User: The target is a DUF1033 family protein from Macrococcus: MFQIKIMRADYEGWWLFEDWQEKVVLTKTFETRAEFMAGYQKQLIDLRQQYPNEVIGKYNIHAFYKNCELEFCEECDEDVQIYHSVIPLENGDVLQDGKLCKCIN
The starting minibinder is: NRRRSEEAAELKERVEEAFEELAENDDSKNIRRLEELLQAYAEIFDSDDYMTASSARLLFRIVKKVRKKPPSDRDIRRAKKLIEALN

Computed backbone of the complex, before any changes:
């Protein structure tokens, strides 16, 4: 079982901090690797149409943002950047080392 | 650039030590020392590496939060993960 989870957080999703699953706003599920690879590529294409900024970090995880999307952080008393990140999973585990993502990129 | 890499590595060690001291004693002197070390690191390491920039940004955010209340265990674990990503 393959999944794509979209995170909305005040940090890039590749950090996978302990609260990252609390930041998930959308989950897509795929039965086959082929369906997943197509869905993953389409998700990246769709986000590139919505967001001018894209960065890639650990585990080949993509994060998207726009400069004007900020939220006030009461704990740090400042506005902070919001990121939308695409997290790929296989059988509940975050796909790491980037092997699958190398085939897509 | 070898000289800058060696200075950055030394400052990274000092940042790690300062966070360990902060975990044991969160007084204002330790917080100020950590801010100064992070600022010195940022000024030396002129990096196109987004990962390093993201790590430093999030570490500064943790320092700001700790000014208001003592760091949680989660704050410390997050900081350690971020420090490992500093060059």
Where do they meet?

Expert: The binder's third and fourth helices cover the target's aromatic Y11, W14, W15 and F17. Around that patch, binder arginines and lysines pair with the target's acidic D10, E12, E18, D19, E75 and E78. All structures and binding effects here are computed predictions, not measurements.

User: What happens if the binder takes the swaps M51E, R57N and L82K?

Expert: This mutant is predicted to weaken binding greatly, and no reliable complex emerges. In the parent sequence, M51 lies against target W14, W15, G57 and K58, R57 pairs with target E12, and L82 rests on target W15 and F17. Losing that salt bridge or putting charge against the rings could be responsible.

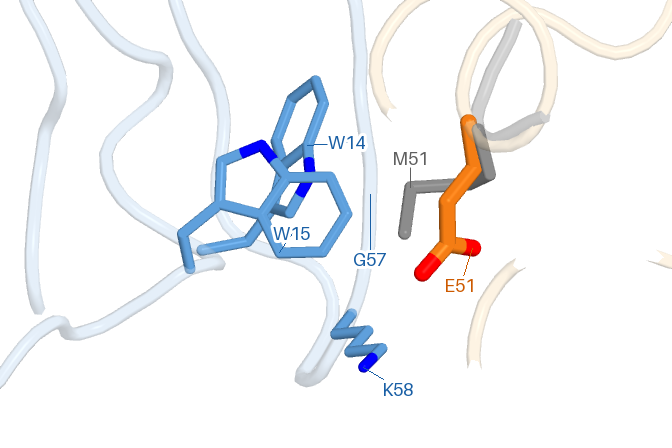
M51E beside target W14, W15, G57 and K58, with the old side chain gray, the new one orange and target residues blue. Dashes in these pictures mark polar contacts in a single prediction; the text follows the consensus of the predictions, so the two can differ.

User: What about Y50P, K65I and K81Q?

Expert: Together they are expected to enhance affinity, so this becomes the parent sequence. P50 keeps contact with target V55 but gives up the tyrosine's hydrogen bonds to E12 and Y83. I65 touches target E75 without the old salt bridge. Q81 retains a hydrogen bond to the target's W15 backbone and now packs against that residue, as does binder S54. A closer fit around the tryptophan may outweigh the lost polar contacts.

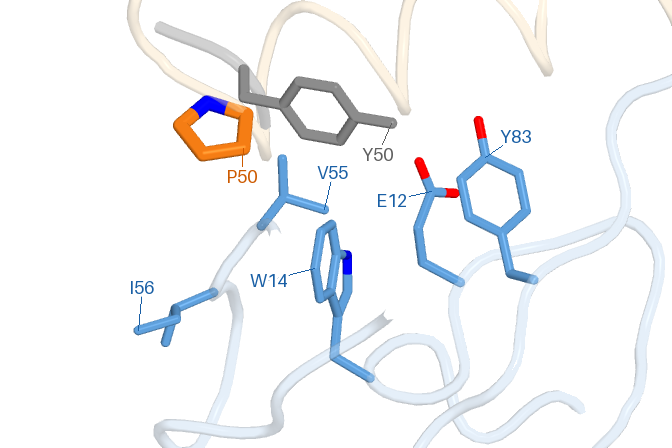
Y50P with target E12, W14, V55, I56 and Y83.

User: How does the binder fare with S54A, R61A and Q81A?

Expert: That is expected to hurt. A54 lacks the hydroxyl that bonded to target E12 and W15. A61 loses the arginine's salt bridge to target D10 and its packing on C76 and V80, while A81 only grazes target W15. Any of these losses could matter.

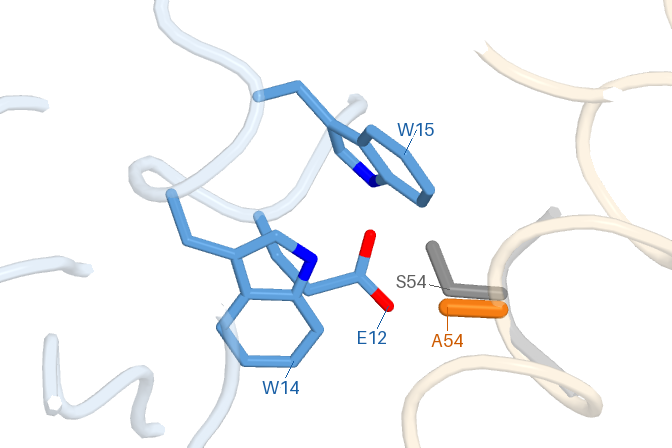
S54A with target E12, W14 and W15.

User: And M51A, S55L and R77E?

Expert: The combination is predicted to destabilize the complex. A51 hardly reaches the target residues that methionine covered, though L55 still contacts target W15. E77 replaces a salt bridge to target E18 with a nearby like charge. Thinner packing and repulsion are both plausible causes.

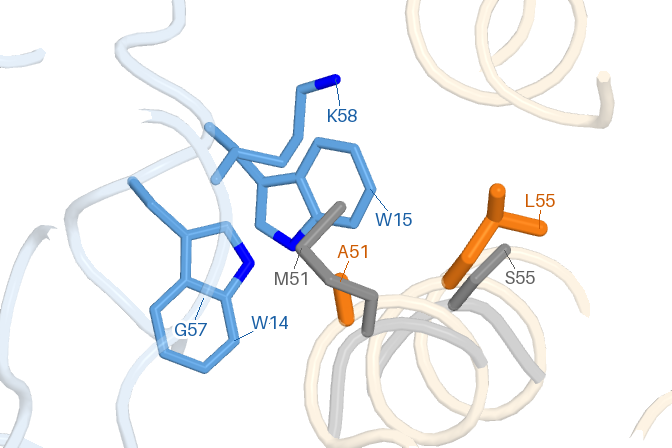
M51A and S55L with target W14, W15, G57 and K58.

User: Suppose M51E comes with D26H and Y41F.

Expert: Predicted binding is essentially unchanged, and the parent sequence stays. Binder positions 26 and 41 make no lasting target contact. E51 leaves the target tryptophans but stays against G57 and K58, hydrogen bonding to the K58 backbone. That trade seems tolerable, which points toward R57N or L82K in the first mutant.

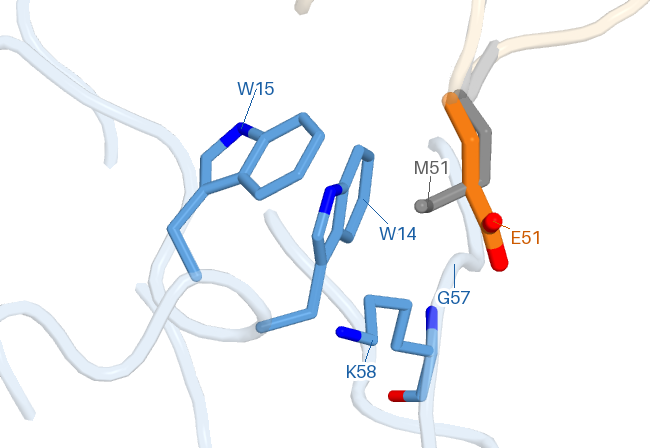
M51E with target W14, W15, G57 and K58.

User: What do I65H, R78W and L82W do?

Expert: They are expected to reduce affinity sharply, leaving no dependable pose to inspect. In the parent sequence, I65 touches target E75, R78 pairs with target D19, and both R78 and L82 lie against target F17. Two bulky tryptophans may crowd that ring.

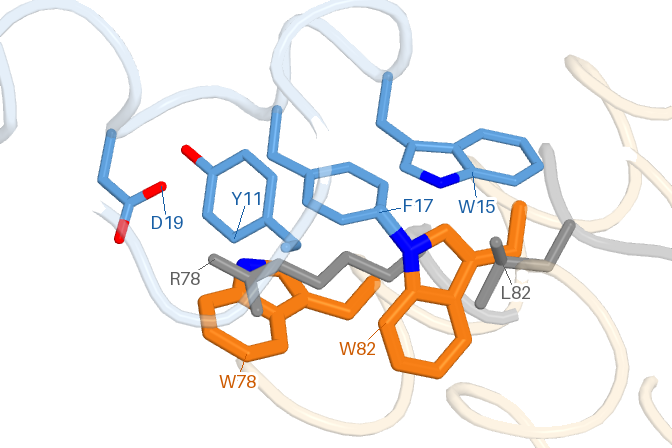
R78W and L82W with target Y11, W15, F17 and D19.

User: How about S54H, K64R and L82R?

Expert: This mutant is predicted to destabilize the complex severely, with no trustworthy placement of the binder. K64R keeps the charge that pairs with target E78, so suspicion falls on the others. Histidine may not fit where serine bonds to target E12 and W15, and arginine brings charge to leucine's nonpolar seat on target W15 and F17.

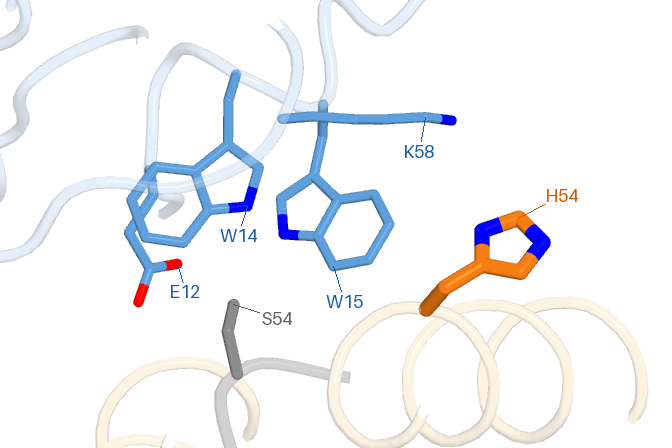
S54H, with the mutant overlaid on the parent's pose, beside target E12, W14, W15 and K58.

User: What follows from S54K, R57E and L82V?

Expert: They are expected to hurt badly. K54 reaches target Y83 but drops serine's hydrogen bonds to E12 and W15. E57 loses the salt bridge to target E12 and only brushes Y83, and binder L58 comes away from target Y11. V82 still contacts target W15 and F17, so disruption around E12 looks the likelier cause.

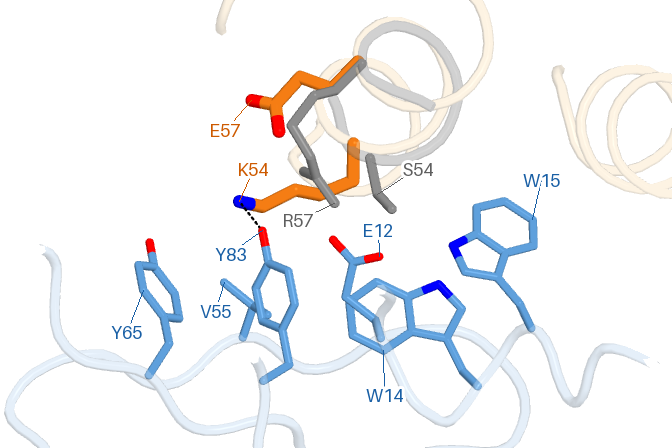
S54K and R57E with target E12, W14, W15, V55 and Y83.

User: And L58M, R61K and R78Y?

Expert: This set is predicted to weaken binding. M58 keeps target Y11 and F17 but loses W15. K61 still binds target D10, yet lacks arginine's packing on C76 and V80. Y78 stays on target F17 and trades the D19 salt bridge for a hydrogen bond. Preserving the charge at binder position 61 may not make up for lost packing.

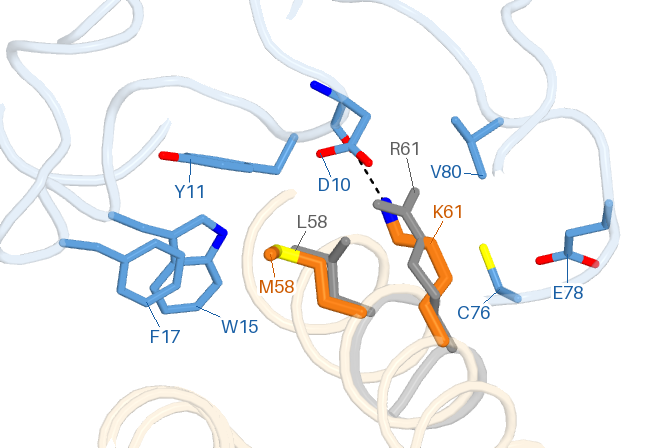
R61K and L58M with target D10, Y11, W15, F17, C76 and V80.

User: What about R57K with R78N?

Expert: The pair is expected to leave affinity about the same, so it is not carried forward. K57 preserves the salt bridge to target E12 and the hydrogen bond to Y83. N78 still touches target F17 but releases D19, which binder R74 takes up in place of target E75. That exchange may cushion the loss.

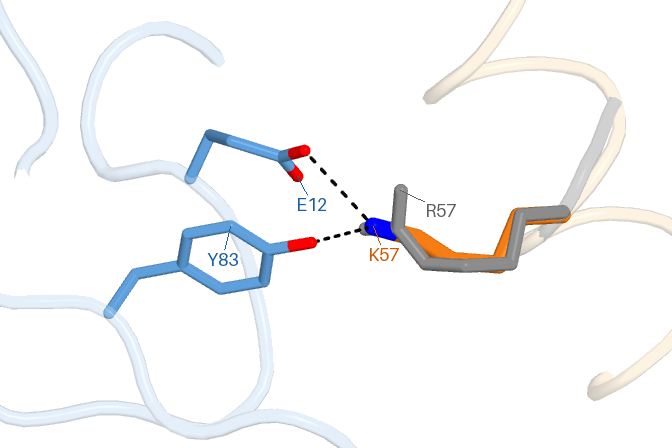
R57K with target E12 and Y83.

User: What do L37A, M51V and S55A bring?

Expert: They are predicted to strengthen binding, and this mutant is the new parent sequence. V51 covers target W14, W15, G57 and K58 as methionine did, and A55 sits on target W15 as serine did. Binder position 37 has no stable target contact. Compact nonpolar groups may suit the tryptophan, but the unchanged contacts do not explain the gain.

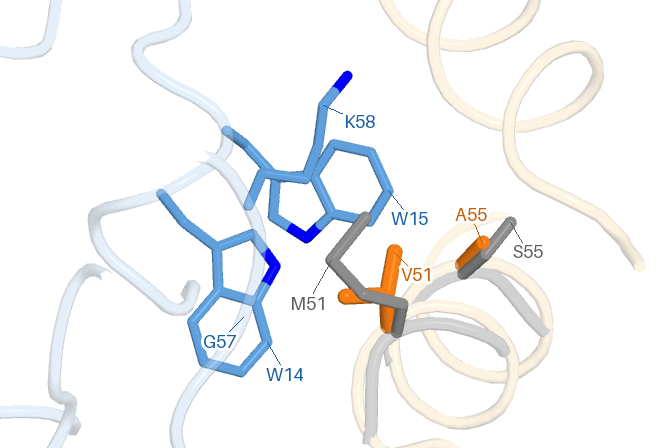
M51V and S55A with target W14, W15, G57 and K58.

User: How do K68H and Q81D compare?

Expert: Little change in affinity is predicted, and the parent sequence is kept. H68 loses the hydrogen bond to the target's E74 backbone. D81 loses the one to the target's W15 backbone and scarcely touches that residue. Both bonds appear dispensable here.

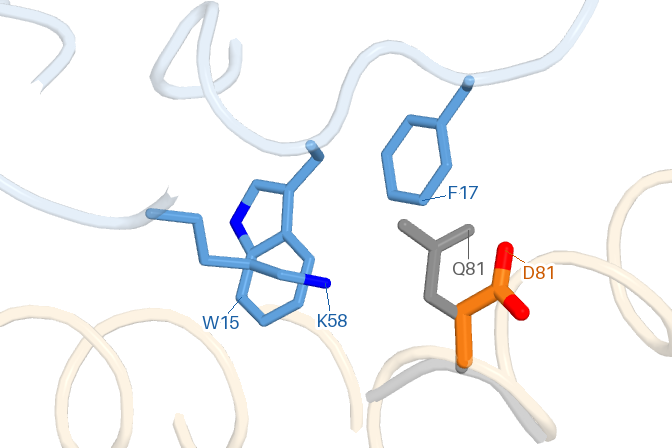
Q81D with target W15, F17 and K58.

User: What if the swaps are R61L, R74Y and A85V?

Expert: That mutant is expected to reduce affinity. L61 packs on target C76, E78 and V80 but cannot form arginine's bonds to D10. Y74 gains contacts with target F17, E18 and D19, while binder R78 loses its D19 salt bridge. V85 remains on target W15. The added packing apparently does not repay the lost charge pairs.

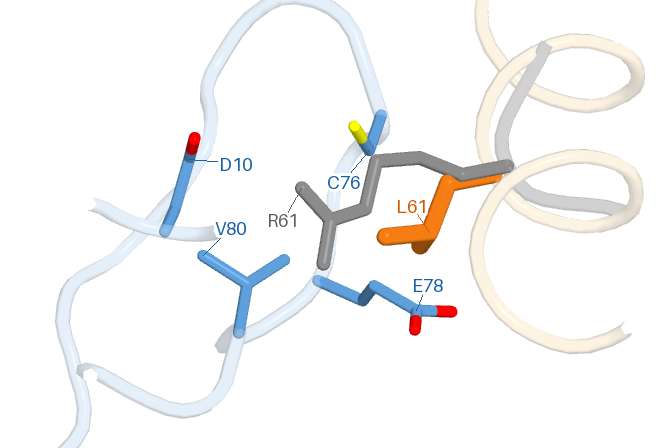
R61L with target D10, C76, E78 and V80.

User: And V51E, R78I and Q81M?

Expert: Their predicted effect on binding is roughly neutral, so the parent sequence stands. E51 again exchanges the target tryptophans for a bond to the K58 backbone. I78 keeps target F17, while binder R74 picks up target D19. M81 lies against target W15 and F17 without glutamine's hydrogen bond. These positions seem fairly accommodating.

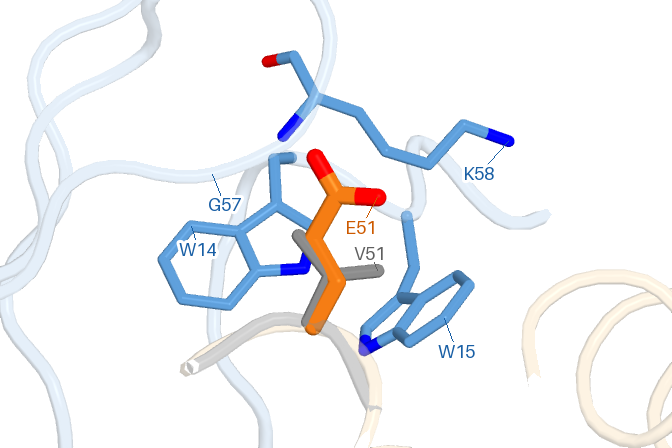
V51E with target W14, W15, G57 and K58.

User: What comes of Y41F with K69R?

Expert: This pair is expected to help, and it becomes the parent sequence. K69, in a binder loop, only skimmed target E75, whereas R69 forms a salt bridge with it. Binder V51 loses contact with target W14. F41 stays off the interface and appeared earlier in a neutral mutant, so arginine is the likelier contributor, though it is never tested alone.

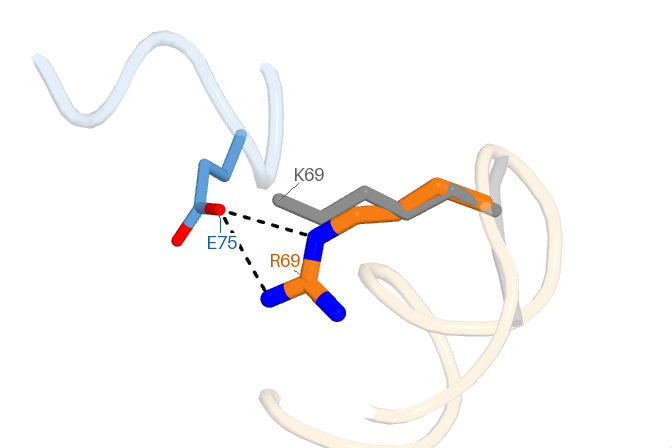
K69R with target E75.

User: How about P50I, S54N and L58F?

Expert: The trio is predicted to destabilize the complex. I50 makes only glancing contact with target V55, where proline packed. N54 keeps the hydrogen bonds to target E12 and W15 but leans on W14 instead of W15. F58 keeps target Y11 and trades W15 for F17, and binder Q81 also stops packing on W15. The larger side chains may loosen the fit around that tryptophan.

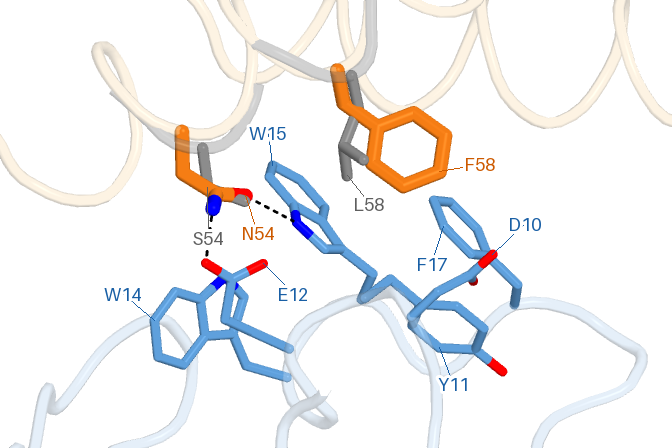
P50I's companion swaps, S54N and L58F, with target Y11, E12, W14, W15 and F17.

User: Which design comes out best overall?

Expert: The one carrying L37A, Y41F, Y50P, M51V, S55A, K65I, K69R and K81Q. It is predicted to bind far more strongly than the start, with a confidently modelled interface.
Its sequence is: NRRRSEEAAELKERVEEAFEELAENDDSKNIRRLEEALQAFAEIFDSDDPVTASAARLLFRIVKIVRKRPPSDRDIRRAKQLIEALN

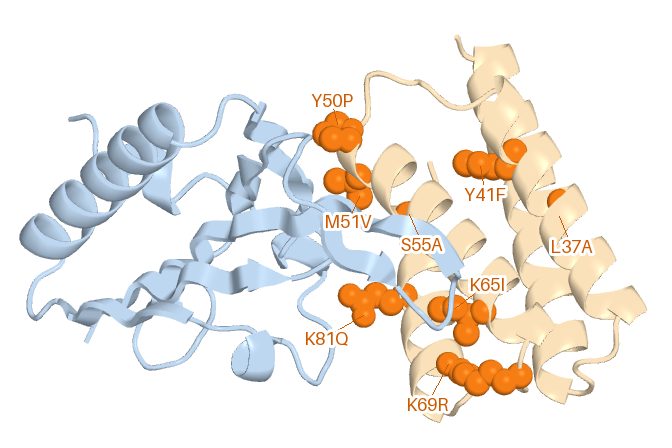
The whole final complex, with the target pale blue, the binder pale orange and side chains that differ from the start as orange spheres.

User: So what does this target want from a binder?

Expert: The predictions favor a close, mostly nonpolar fit around target W15, bordered by positive charges. Because swaps came in groups, individual preferences are inferences.

In the binder, V51, A55, L58, L82 and A85 supply that packing, with P50 against target V55. Position 54 favors serine, which is small and hydrogen bonds to target E12 and W15. Every mutant replacing S54, L58, R61 or L82 is predicted to weaken binding.

At the border, binder position 57 favors arginine or lysine for target E12, and position 61 favors arginine, which both pairs with target D10 and packs on C76 and V80. Binder K64, R69 and R77 meet target E78, E75 and E18, respectively. Positions 68, 78 and 81 allow more variety, and position 51 tolerates glutamate.

The predictions argue against enlarging binder position 54, putting charge or bulk at 82, shrinking 51 to alanine, and placing acidic side chains at 57 or 77, where they face the target's own glutamates.